# Editing a nanobody against an AraC family regulator

Our target was an AraC family transcriptional regulator from Burkholderiaceae.

Target sequence: MPSGWLALAADARLGPSVQAVLQAPEKPWTVESLGDTSAMSRATYARHFRERAGMSVGAFVAQIRMMHACALLQDTQRGQAEIGQAVGYQSEAAFGKAFRAVLGTTPGRWRRAQRES

Starting nanobody, numbered sequentially along the chain: QVQLVETGGGLVQAGGSLRLSCAASGNISSINIMGWFRQAPGKQRELVAAINMFGNTDYADSVKGRFTISRDNTKGSVYLQMNSLKPEDTAVYYCAANRIGSNLLSFDYWGRGTQVTVSS

Modelled complex:
Amino acid sequence: MPSGWLALAADARLGPSVQAVLQAPEKPWTVESLGDTSAMSRATYARHFRERAGMSVGAFVAQIRMMHACALLQDTQRGQAEIGQAVGYQSEAAFGKAFRAVLGTTPGRWRRAQRES
Amino acid sequence: QVQLVETGGGLVQAGGSLRLSCAASGNISSINIMGWFRQAPGKQRELVAAINMFGNTDYADSVKGRFTISRDNTKGSVYLQMNSLKPEDTAVYYCAANRIGSNLLSFDYWGRGTQVTVSS
Repeated sequence: MPSGWLALAADARLGPSVQAVLQAPEKPWTVESLGDTSAMSRATYARHFRERAGMSVGAFVAQIRMMHACALLQDTQRGQAEIGQAVGYQSEAAFGKAFRAVLGTTPGRWRRAQRES
Repeated sequence: QVQLVETGGGLVQAGGSLRLSCAASGNISSINIMGWFRQAPGKQRELVAAINMFGNTDYADSVKGRFTISRDNTKGSVYLQMNSLKPEDTAVYYCAANRIGSNLLSFDYWGRGTQVTVSS
């Protein structure tokens, strides 16, 4: 039985909220909004999520947003500000900061590295 | 298109170790999750271990603490270090991968598999 990202996606109670983030990463997800249908308190939802995923809800949402951003960086000519907005960031600066935090490099450098490899 | 080739399988005695390697070729920069599945005779194929593009790992409960997955994004390679092997680990081991942007639970690319046999 997998644990972490795959276990999280397959979990009967958390899976629907994980699917919701995957389908609309740009929405302003919170522990409260993701827990709406689970009959869990905010604290219980966050704890269960961390146990299954090995990360916070916020960290997971950031990773999903960055996964979609990477797809857009690879597959389109869209600029970084446009991609950041598409995945839920209010400014290019906020997107760049999140991208560096998750991927360890800038969106521009990451895009160039994919083309050169 | 991505091609996956497994190596490192073989016969080993219980308690022993093996290291499986999987080399990806083709458009390897498009890969998100790489992982290992296994299938024993008469059983359903099951996930063993997976690692995503961010380095996050998933393990089956039956292998936690004994198996370690690792990944070299530069080479497009994934490895499975298998320690404290048991006869129950005997199976064909398959490398698998999916694309960035694909469904997390769907794997698009599969290797042909490598046999691992653990004798008592």

Every structure and binding outcome here was computed, and none was tested at the bench.

## Step 1: F107→W

We began in CDR3 with F107→W, where the phenylalanine only grazed the target's L6. The edit was predicted to weaken binding, so the starting design remained the parent, meaning the best design so far. Tryptophan found no stable contact, and its larger ring may have fitted this edge poorly.

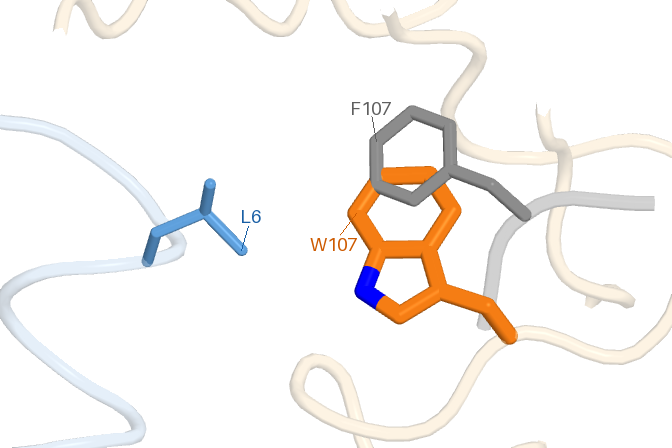
F107→W beside target L6, with the old side chain in gray, the new one in orange and the target in blue. The close-ups each come from a single predicted structure, whose polar contacts are dashed; a bond that most other predictions lack is treated as absent in the text.

## Step 2: Y59→R

Next came Y59→R in CDR2, replacing a tyrosine that brushed the target's P2. Binding was predicted to weaken, and the tyrosine stayed. Arginine brushed the same proline just as lightly, so the contacts did not explain the difference.

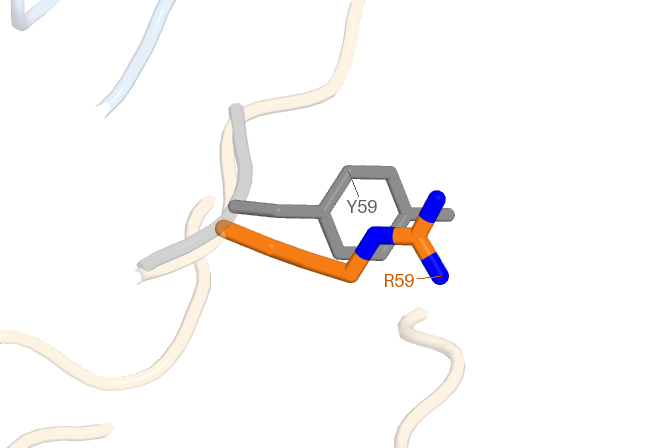
Y59→R, with no target residue near enough to be drawn.

## Step 3: D58→G/L105→K

In CDR2, D58 lay against target G4, W5 and L6 and hydrogen-bonded to their backbone, while L105 in CDR3 rested on target L6 and A9. D58→G/L105→K was predicted to weaken binding greatly and was dropped.

Glycine only skimmed target S3 and L6, lysine found no lasting partner, and the binder's F54 lost target W5 and M66. Removing the backbone bonds or bringing charge to a nonpolar patch could each have been responsible.

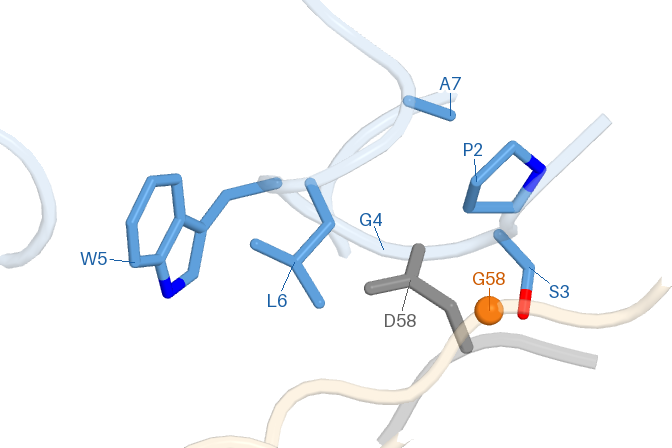
D58→G alongside the target stretch from P2 to A7.

## Step 4: F54→T

F54→T replaced a CDR2 ring nestled among the target's W5, Q63, M66, M67, V102 and L103. Predicted binding weakened sharply, and the parent stood. The variant could not be placed reliably on the target. Most likely, a small polar threonine could not fill that largely hydrophobic pocket between helices.

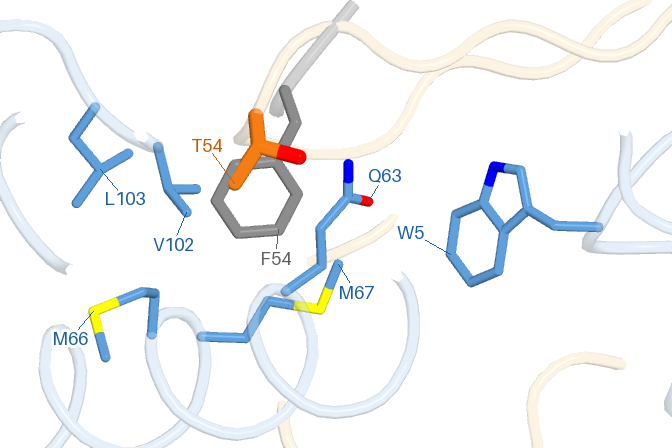
F54→T among target W5, Q63, M66, M67, V102 and L103.

## Step 5: L104→I/F107→I

Back in CDR3, L104 leaned on target W5 and L22, and F107 grazed target L6. Together, L104→I/F107→I were predicted to weaken binding substantially, and the pair was discarded.

I104 kept the leucine's partners and added target A9, but I107 made no stable contact, and framework residue L47 lost target L6. Poorer coverage of L6 may have mattered, though this step could not separate the edits.

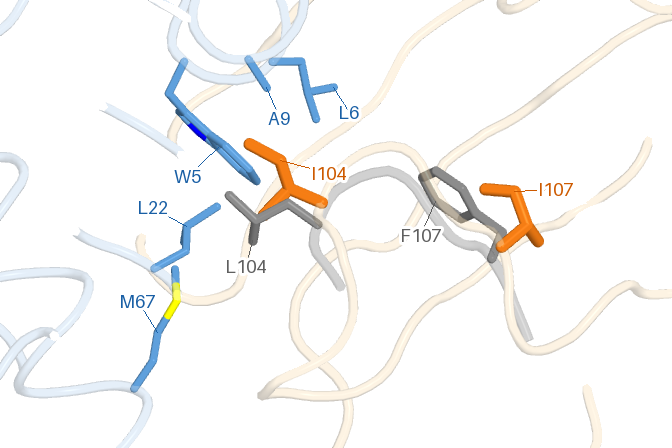
L104→I/F107→I with target W5, L6, A9, L22 and M67.

## Step 6: N32→I/A50→N

N32→I/A50→N changed positions with only faint contacts: N32 in CDR1 with target W5 and M67, and A50 in CDR2 with target L6. The pair was predicted to strengthen binding, and this design became the parent.

Now I32 packed against W5 and M67, and N50 against L6. Elsewhere, binder I33 reached target W5, binder S29 hydrogen-bonded to target D75, and binder N56 switched its hydrogen bond from target Q63 to W5. The binder's D58 gave up its bond to the W5 backbone and its packing on L6. Fuller burial of the hydrophobic surface plausibly helped, but neither edit could take sole credit.

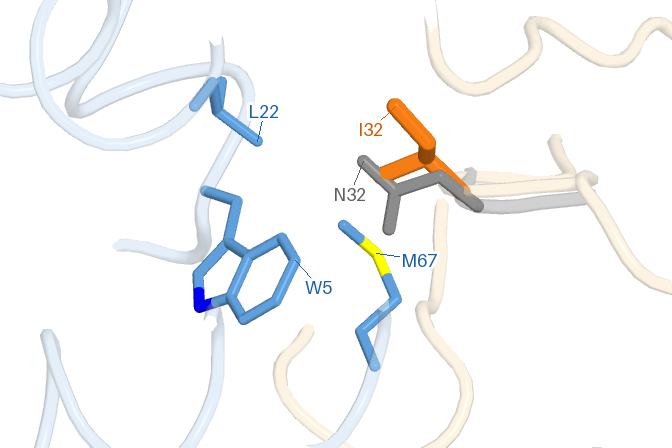
N32→I near target W5, L22 and M67, with the old binder laid onto the new pose.

## Step 7: L105→K

In this parent, L105 sat against target A9 and A10. On its own, L105→K was predicted to weaken binding greatly, so leucine remained.

Lysine merely brushed target Q19. Although binder I100 gained target A71, binder S29 lost target Q74 and D75, and binder I32 lost target W5. Alanines offer a charge nothing to pair with, which probably made leucine the better match.

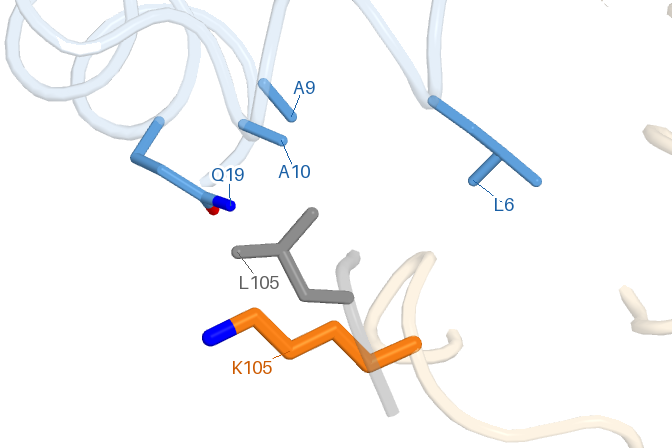
L105→K with target L6, A9, A10 and Q19.

## Step 8: L104→I

L104→I came alone this time, at a leucine touching target W5, A9 and L22. Binding was predicted to strengthen, and the edit joined the parent.

Isoleucine held W5 and L22 without A9, so added contacts did not explain the gain; perhaps its branching fitted better. This cast suspicion on F107→I in step 5, although that parent was different.

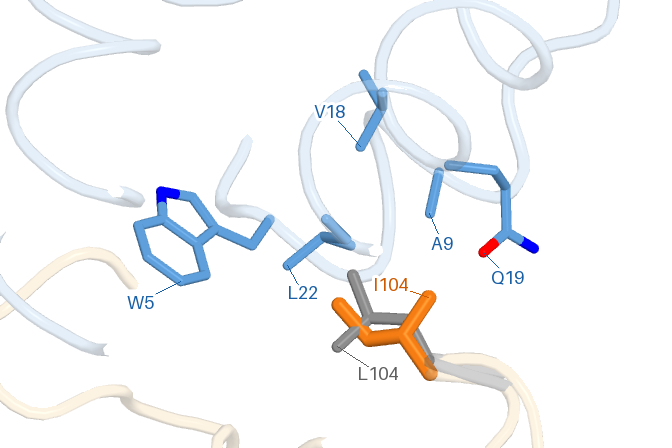
L104→I among target W5, A9, V18, Q19 and L22.

## Step 9: I33→W/D58→Q

I33 in CDR1 covered target W5 and L6, while binder D58 now lay against target G4 and A7, hydrogen-bonding to their backbone. With I33→W/D58→Q, predicted binding weakened severely, and neither edit was kept.

No dependable bound arrangement emerged. Tryptophan may have crowded the site, or the longer, neutral glutamine may have missed the backbone bonds.

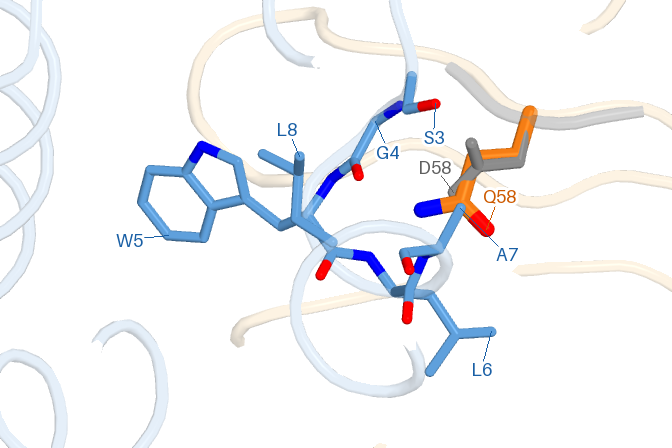
D58→Q by target residues S3 to L8, with the variant laid onto the parent's pose.

## Step 10: S29→N/N52→P

S29 in CDR1 touched target Q74 and hydrogen-bonded to D75; N52 in CDR2 rested on target W5. S29→N/N52→P was predicted to weaken binding greatly and was set aside.

N29 bonded to Q74 instead, and P52 still touched W5. However, binder N56 lost W5, and binder T57 lost its backbone bond with target G4. Proline's rigid ring may have reshaped CDR2, though the missing D75 bond could also have counted.

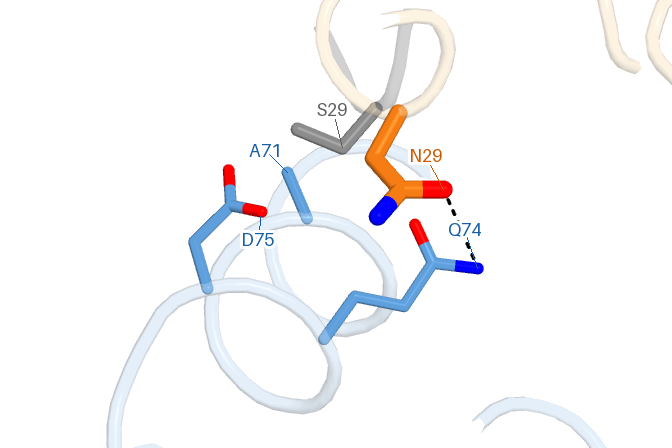
S29→N beside target A71, Q74 and D75.

## Step 11: N103→V

N103→V altered a CDR3 residue that hardly reached target Q19. The edit was predicted to weaken binding by a wide margin, leaving the parent unchanged.

Valine made no lasting contact. Binder I100 and L105 gained target A71 and L6 respectively, but binder L47 left L6, and the hydrogen bonds from binder S29 and N56 to target D75 and W5 disappeared. The asparagine may have supported the loop's shape, or simply suited an exposed position.

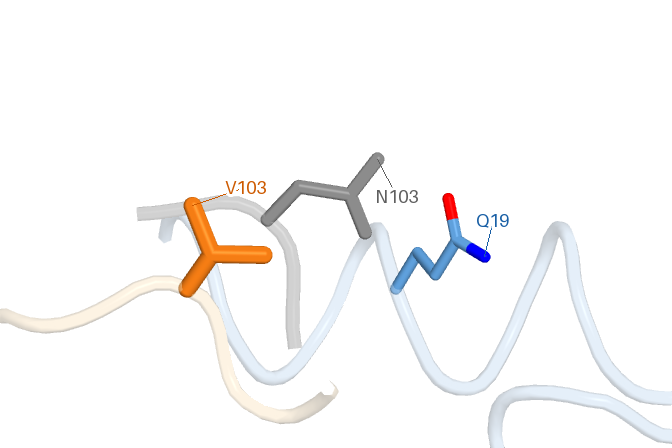
N103→V near target Q19.

## Step 12: D58→H/L105→F

D58→H/L105→F put rings where aspartate had bonded to the backbone of target G4 and A7 and leucine had covered target A9 and A10. Binding was predicted to weaken drastically, and both edits were dropped. The variant had no trustworthy placement, so we could only suspect that one or both rings were too bulky.

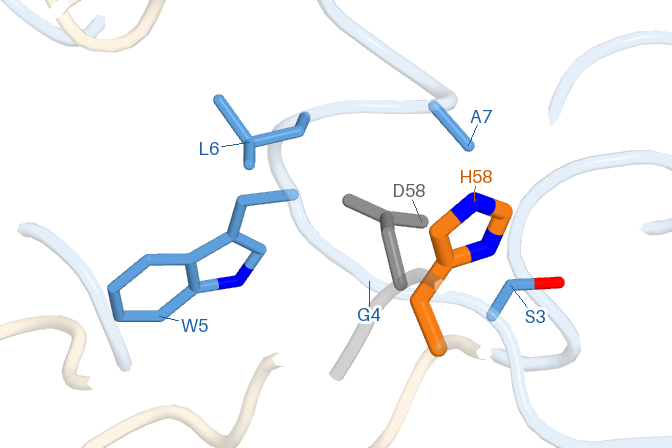
D58→H alongside target S3, G4, W5, L6 and A7.

## Step 13: N56→Y

N56 in CDR2 both packed against target W5 and hydrogen-bonded to it. N56→Y was predicted to weaken binding greatly, so asparagine stayed.

Tyrosine reached target M55 and Q63 instead, bonding to Q63, while binder F54 lost target M67. Apparently these new contacts could not repay leaving W5 and disturbing the neighbouring pocket.

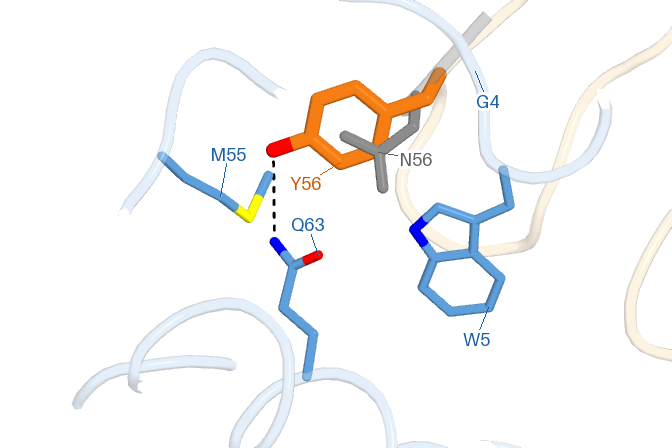
N56→Y with target G4, W5, M55 and Q63.

## Step 14: L105→K/F107→T

L105→K/F107→T replaced CDR3's leucine on target A9 and A10 and its phenylalanine, by now settled against target L6. Predicted binding weakened steeply, and the parent held.

No reliable complex was obtained, plausibly because polar side chains suited this nonpolar surface badly. Lysine had already been costly alone, so threonine's share remained unknown.

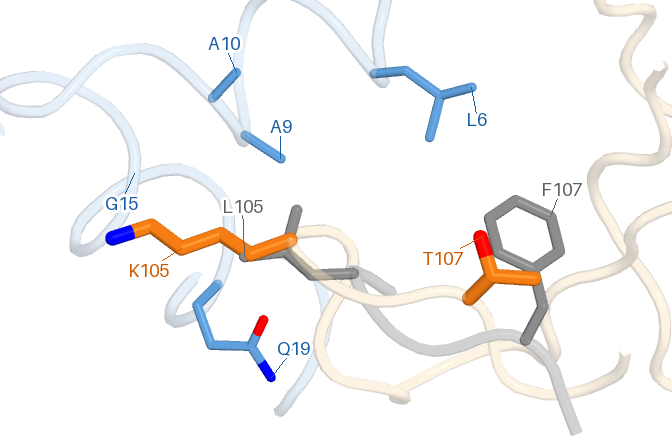
L105→K/F107→T with target L6, A9, A10, G15 and Q19.

## Step 15: I33→L/I104→L

Binder I33 touched target W5 and L6, and binder I104 touched target W5 and L22. I33→L/I104→L, a change of branching alone, was predicted to weaken binding greatly, and both isoleucines were retained.

Each leucine lost W5 while keeping its other partner. Binder S29 and L47 also came away from the target, though binder I100 gained target A71. Shape around W5 seemed to matter, consistent with step 8, but I33→L was never tested alone.

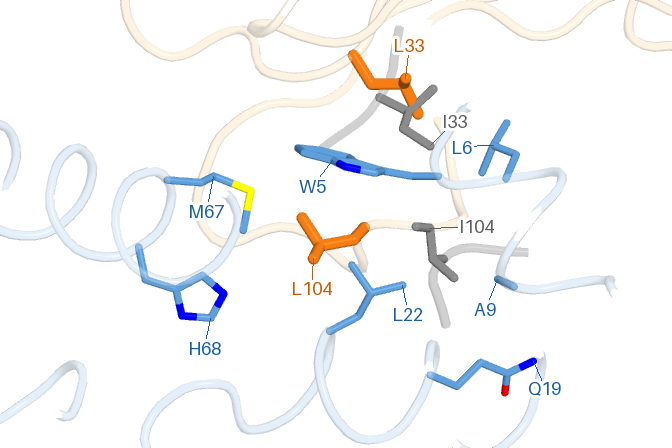
I33→L/I104→L amid target residues including W5, L6, L22 and M67.

## Step 16: S29→P/I32→E

In CDR1, S29→P/I32→E replaced the serine at target Q74 and D75 and the isoleucine on target W5 and M67. The pair was predicted to weaken binding sharply and went no further.

Proline, with no hydroxyl to offer, lost steady contact. Glutamate still lay on W5 and M67, perhaps at the price of burying a charge, while binder L47 and N56 lost target L6 and W5 respectively. Either edit could have been responsible.

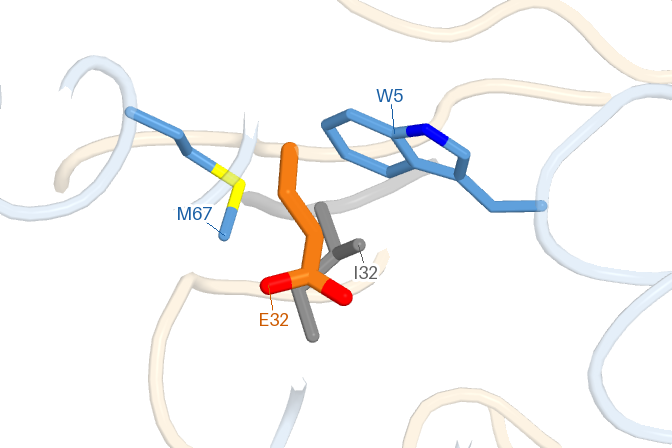
I32→E against target W5 and M67.

## Step 17: S29→Q/L105→R

S29→Q/L105→R lengthened the serine at target Q74 and D75 and the leucine on target A9 and A10. Binding was predicted to weaken greatly, and the parent was kept.

Glutamine moved to target Q114 and arginine to target L6. Binder I100 gained target A71, but binder I32, L47 and M53 lost target W5, L6 and C70 respectively. The longer side chains may have shifted the whole nanobody.

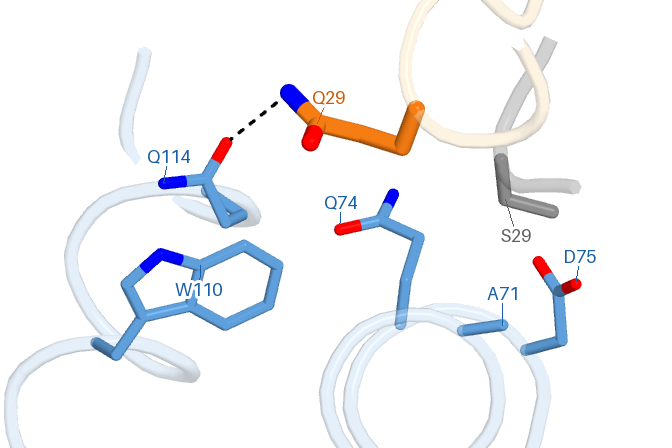
S29→Q with target A71, Q74, D75, W110 and Q114.

## The resulting design and its lessons

The best design carried N32→I/A50→N/L104→I. Together, these edits were predicted to strengthen binding greatly over the start, with a confidently modelled interface.

Final sequence: QVQLVETGGGLVQAGGSLRLSCAASGNISSIIIMGWFRQAPGKQRELVANINMFGNTDYADSVKGRFTISRDNTKGSVYLQMNSLKPEDTAVYYCAANRIGSNILSFDYWGRGTQVTVSS

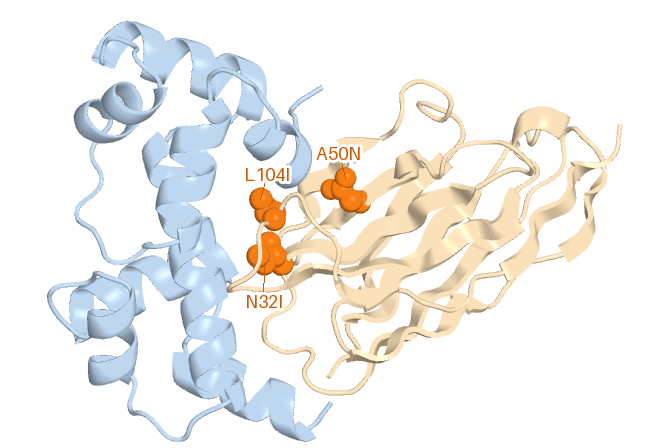
The final complex, with the target in pale blue, the binder in pale orange and the changed side chains as orange spheres.

So what did this target want? The predictions favored close hydrophobic packing around its W5, L6 and M67. On the binder, that meant aromatic F54 in the pocket, isoleucines at 32, 33 and 104 around W5, L105 over the alanines, and L47, N50 and F107 against L6. They also favored compact polar residues for hydrogen bonding: binder D58 to the backbone of target G4 and A7, N56 to target W5, and S29 to target D75. The preferences at 29, 32, 33, 50 and 58 rested on paired edits and were less certain.

The predictions argued against a small polar replacement for F54, lysine at 105, bigger rings at 56 or 107, and assuming that a lightly touching binder residue, such as Y59 or N103, was free to change.